# Tuning an antibody against a PhoH-like protein

The target is a PhoH-like protein, possibly just one domain of it. The site is mostly helical, mixing many acidic side chains with a few hydrophobic ones.

Target: MTQERIDLANKFVDLILPRLVTQHADAISTNLDGLRLMLNRTDDPRIRADLEASANKLEKFLQVDTQEALHKIMVEGFSKEFTVKELKELIHQEEMNIRVQAVASSMEAAIEKLLQ

Starting antibody Fv: VH: EVQLQESGPSLVKPSQTLSLTCSVTGDSVSDGSWSWIRKFPGNKLEYMGYISFSGRSKYHPSLKSRISITRDTSKNQYYLQLNSVTTEDTATYYCARGQLDYWGQGTSVTVSS VL: DIVLTQSPATLSVTPGDSVSLSCRASQSISSRLHWYQQKSHESPRLLIKYATTLESGIPSRFSGSGSGTDFTLSINSVETEDFGMYFCQQSVGLLLTFGGGTKLEIK

Numbering runs sequentially along each chain rather than following an antibody scheme. Every structure and outcome here comes from a prediction model, with nothing measured. Each variant is compared with the reference, the best design so far.

## Heavy-chain Y50→H and S52→D

How would these swaps change the predicted interaction? They would weaken it.

In the reference, both CDR-H2 residues rest against target E68, and Y50 also hydrogen-bonds to it and touches V64. The variant has no reliable pose, but aspartate beside E68 plausibly brings charge repulsion.

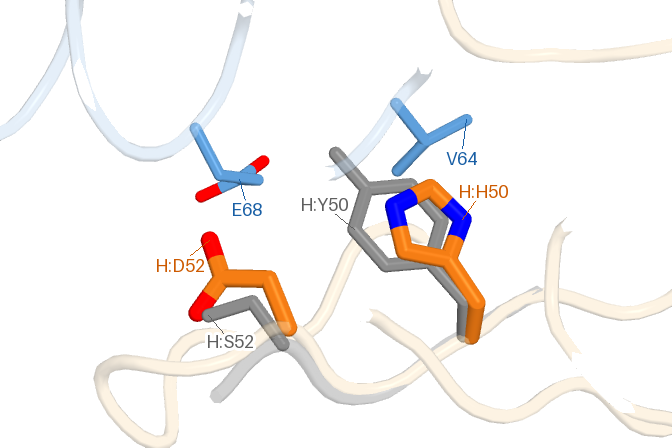
Heavy-chain Y50→H and S52→D overlaid on the reference pose near V64 and E68, with old side chains gray, new ones orange and target residues blue. Only one of the repeated predictions is pictured each time, with dashes for its possible hydrogen bonds; only those that persist from model to model count as bonds in the text.

## Heavy-chain R56→Y and light-chain T52→M

Does this variant still hold on as well? No, it is predicted to hold less well.

R56, in CDR-H2, forms salt bridges with target D14 and E68, which neutral tyrosine cannot replace. Light-chain T52 only grazes target R36. The model cannot place this variant confidently.

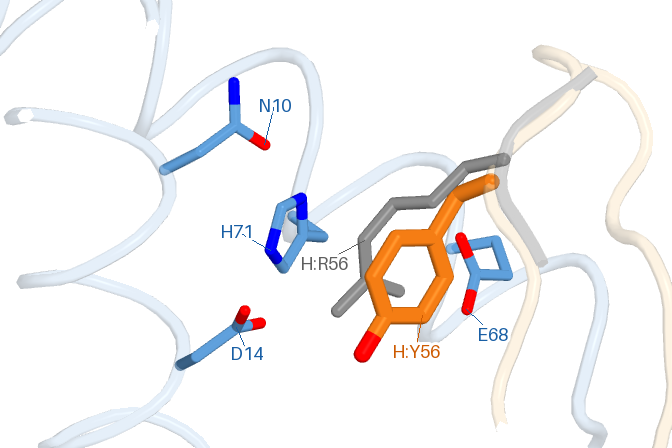
Heavy-chain R56→Y overlaid on the reference pose near target N10, D14, E68 and H71.

## Heavy-chain Y50→W and R56→Y

True or false: this pair boosts affinity. False; predicted affinity drops.

The swaps remove both the hydroxyl and the positive charge that engage target E68. That may explain the drop, though no dependable pose emerges to confirm it.

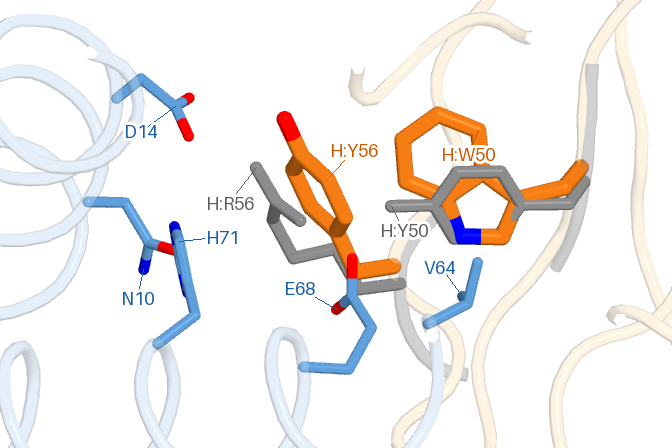
Heavy-chain Y50→W and R56→Y overlaid on the reference pose near target N10, D14, V64, E68 and H71.

## Heavy-chain G32→R and Q99→D

Do these swaps weaken binding? No, the model says they strengthen it.

In CDR-H3, D99 keeps glutamine's contact with target Q63, and adds packing on V64 and a hydrogen bond to its backbone. R32, in CDR-H1, only brushes target D65, as glycine does. The contacts suggest D99 matters more, and both swaps enter the reference.

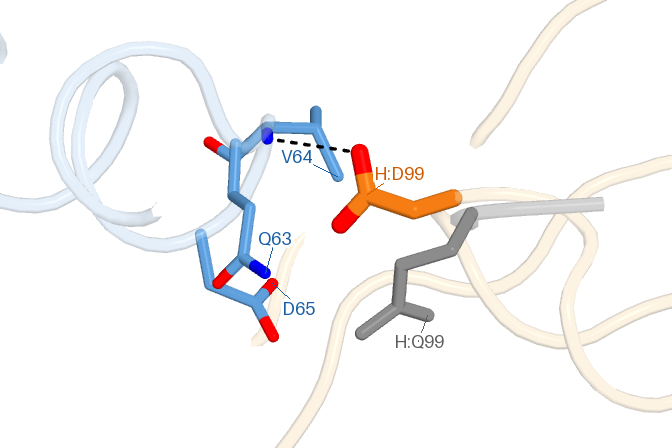
Heavy-chain Q99→D beside target Q63, V64 and D65.

## Heavy-chain G98→A and light-chain S30→V

Does this variant bind more tightly or more loosely? More tightly, by prediction.

A98's methyl group turns a glancing CDR-H3 contact with target V64 into real packing. In CDR-L1, V30 trades serine's hydrogen bond to target D26 for packing on D26 and S29. Elsewhere, heavy-chain R32 gains a salt bridge to D65, while light-chain Y50 and T53 settle against target L32 and R36, respectively. The fit seems snugger overall, and both swaps carry forward.

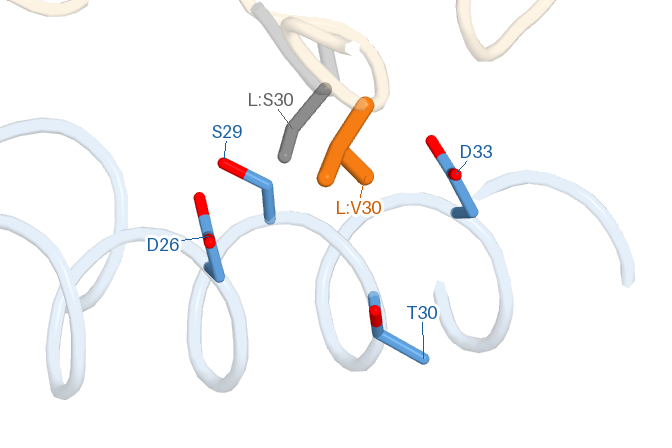
Light-chain S30→V beside target D26, S29, T30 and D33.

## Heavy-chain R32→K and F53→I

What would this pair do to the modelled interaction? It would weaken it sharply.

K32 loses arginine's salt bridge to target D65. In CDR-H2, F53 lies across target D65, E68 and A69, whereas I53 finds no lasting contact. A branched side chain may be a poor substitute for the flat ring.

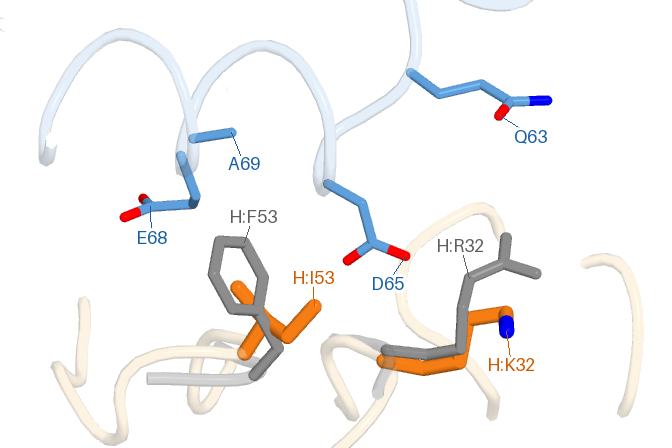
Heavy-chain R32→K and F53→I beside target Q63, D65, E68 and A69.

## Light-chain V92→R and L96→F

Is the predicted hold as good with these swaps? Yes, and even better.

Neither original CDR-L3 residue touches the target consistently. R92 now forms a salt bridge with target D26, while F96 just reaches V64. The charge pair is the likelier contributor, though it is not tested alone. Both swaps join the reference.

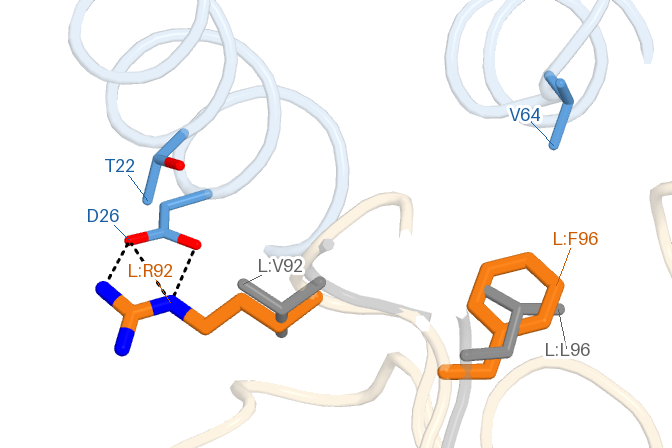
Light-chain V92→R and L96→F beside target T22, D26 and V64.

## Heavy-chain R56→G and light-chain T53→I

True or false: these swaps raise affinity. False; computed affinity falls.

Glycine gives up R56's two salt bridges and its packing on target H71. In CDR-L2, I53 touches target R36 and E59 but loses threonine's hydrogen bond to R36. A new hydrogen bond from heavy-chain S52 to E68 apparently cannot compensate.

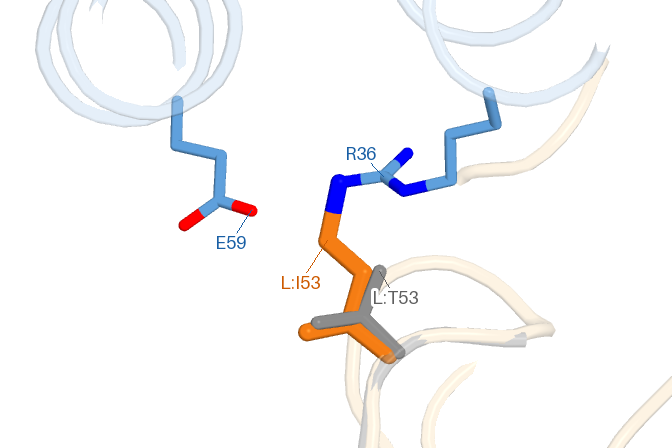
Light-chain T53→I beside target R36 and E59.

## Heavy-chain S33→E and light-chain R92→A

Does this pair weaken binding? Yes, and the predicted loss is large.

S33, in CDR-H1, hydrogen-bonds to target D65 through both backbone and side chain. Glutamate would put like charges together, while A92 cannot bridge to target D26. Without a trustworthy pose, either explanation is tentative.

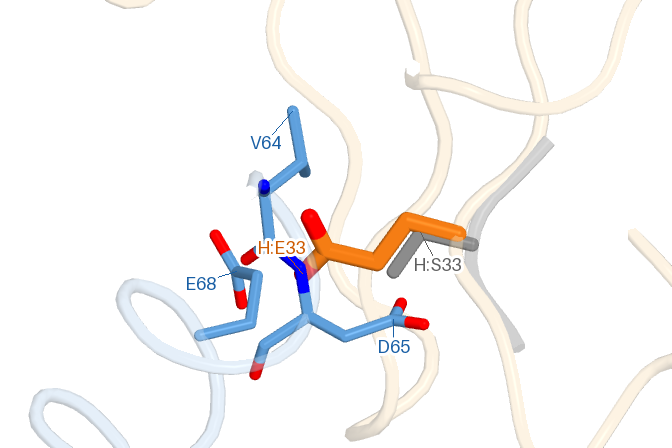
Heavy-chain S33→E overlaid on the reference pose near target V64, D65 and E68.

## Heavy-chain R56→Q and light-chain Y50→W

Is this variant tighter or looser than the reference? Much looser, the model predicts.

Q56 hydrogen-bonds to target N10 instead of bridging D14 and E68. In CDR-L2, W50 keeps tyrosine's contacts with target L32, E59 and L62, but neighboring light-chain K49 loses its salt bridge to E59. Lost charge pairing on both chains is a plausible cause.

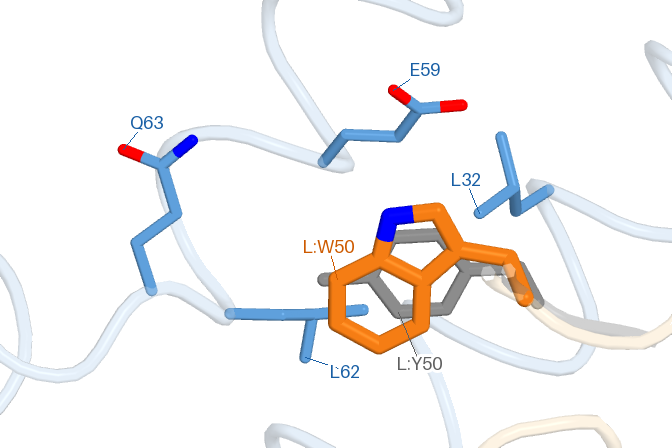
Light-chain Y50→W beside target L32, E59, L62 and Q63.

## Heavy-chain R32→G and light-chain L94→G

How would these two glycines change the interaction? They likely wouldn't change its predicted strength.

The salt bridge from heavy-chain R32 to target D65 goes, as does L94's packing on V64 and Q67. Other contacts shift, perhaps compensating: heavy-chain S52 hydrogen-bonds to E68, and light-chain R32 to the backbone of L62. The reference stays, but this hints that F53→I drives the earlier loss more than R32→K does.

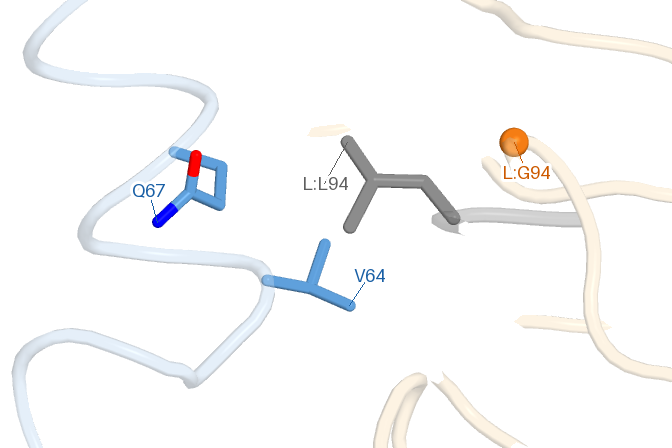
Light-chain L94→G beside target V64 and Q67.

## Heavy-chain S33→F and light-chain L94→Y

Does this variant keep its grip? No, its predicted hold is far weaker.

Phenylalanine cannot make serine's side-chain hydrogen bond to target D65, and tyrosine adds bulk where CDR-L3 meets V64 and Q67. Crowding is possible, but the pose is too uncertain to tell.

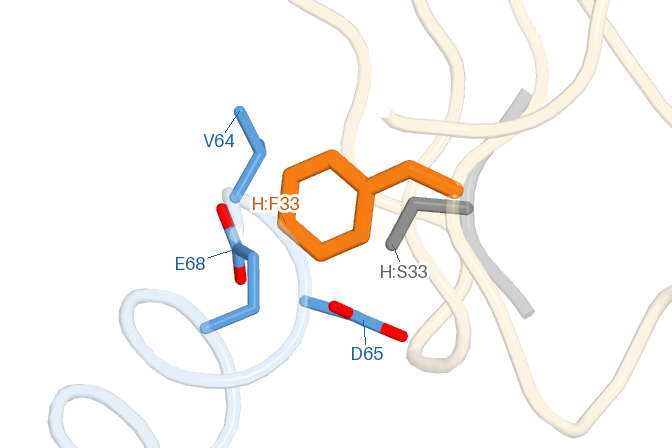
Heavy-chain S33→F overlaid on the reference pose near target V64, D65 and E68.

## Heavy-chain F53→K and light-chain K49→H

True or false: this pair improves affinity. False; it is expected to decline.

K53 merely skims target D65 where phenylalanine packs broadly, and heavy-chain R32 loses its salt bridge there. In the light-chain framework, H49 replaces a salt bridge to target E59 with a hydrogen bond. Nearby acids apparently do not make every position suit a positive charge.

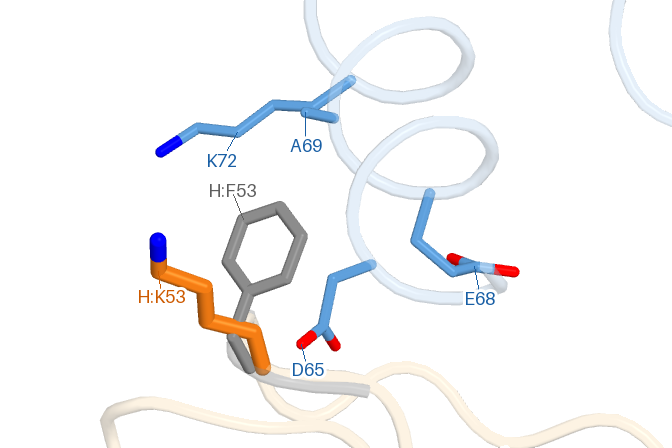
Heavy-chain F53→K beside target D65, E68, A69 and K72.

## Heavy-chain R56→K and light-chain S31→T

Do these conservative swaps weaken binding? Yes, in the model they do.

K56 keeps the charge, yet hydrogen-bonds to target N10 rather than bridging D14 and E68, so arginine's longer reach and forked tip may matter. In CDR-L1, T31 packs on target D33 instead of hydrogen-bonding to it, and bonds to the backbone of S29.

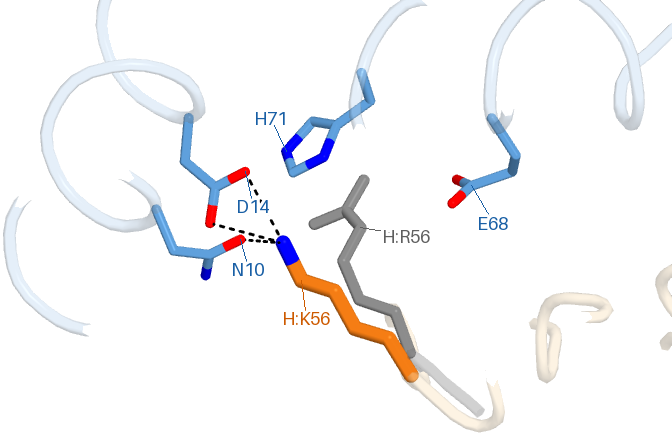
Heavy-chain R56→K beside target N10, D14, E68 and H71.

## Heavy-chain S33→L and light-chain S31→L

Do these leucines make binding tighter or looser? Far looser, by prediction.

The serines hydrogen-bond to target D65 and D33, respectively, which leucine's side chain cannot do. No convincing pose emerges, but hydrophobic bulk against aspartates seems a poor match.

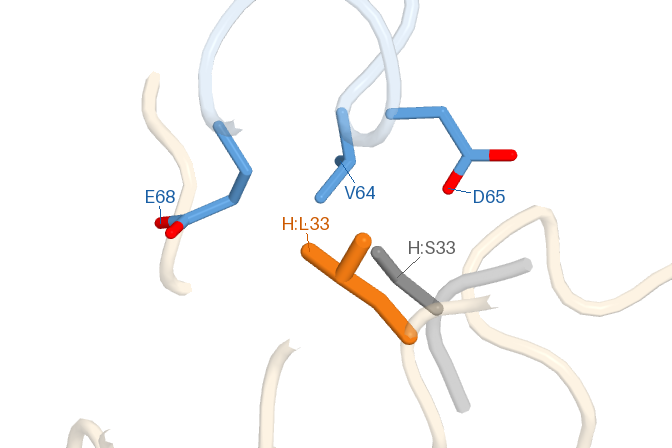
Heavy-chain S33→L overlaid on the reference pose near target V64, D65 and E68.

## What this target wants

The best design carries heavy-chain G32→R, G98→A and Q99→D with light-chain S30→V, V92→R and L96→F. It is predicted to bind far better than the start, with moderate confidence in its interface.

Best design: VH: EVQLQESGPSLVKPSQTLSLTCSVTGDSVSDRSWSWIRKFPGNKLEYMGYISFSGRSKYHPSLKSRISITRDTSKNQYYLQLNSVTTEDTATYYCARADLDYWGQGTSVTVSS VL: DIVLTQSPATLSVTPGDSVSLSCRASQSIVSRLHWYQQKSHESPRLLIKYATTLESGIPSRFSGSGSGTDFTLSINSVETEDFGMYFCQQSRGLLFTFGGGTKLEIK

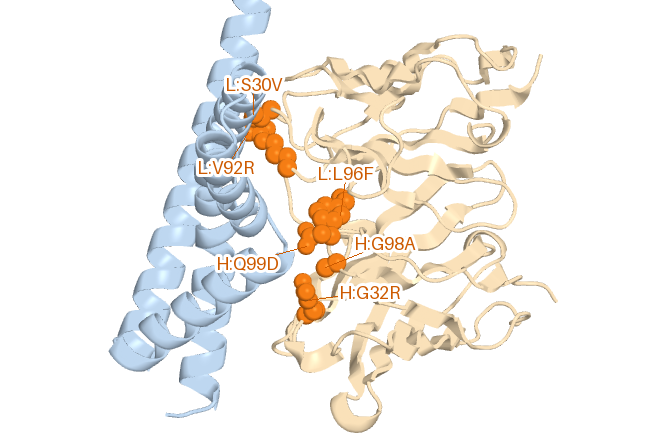
The whole final complex, with the target pale blue, the binder pale orange and side chains that differ from the start as orange spheres.

Because swaps come in pairs, lessons about single positions are inferences. The predictions favor well-placed positive charges: heavy-chain R56 for target D14 and E68, light-chain R92 for D26, and light-chain K49 for E59. They also favor small hydrogen-bonding serines at heavy-chain 33 and light-chain 31, facing target D65 and D33.

For packing, they favor aromatic heavy-chain Y50 and F53 around target E68, light-chain Y50 against L32 and L62, and compact light-chain V30 against D26 and S29. Target V64 appears to suit heavy-chain A98 for packing and D99 for a hydrogen bond to its backbone. Heavy-chain R32 and light-chain L94 look more negotiable.

The changes to avoid are on the heavy chain: enlarging S33, removing the ring at 53, or replacing R56, even with lysine. Every variant that does so is predicted to bind less well.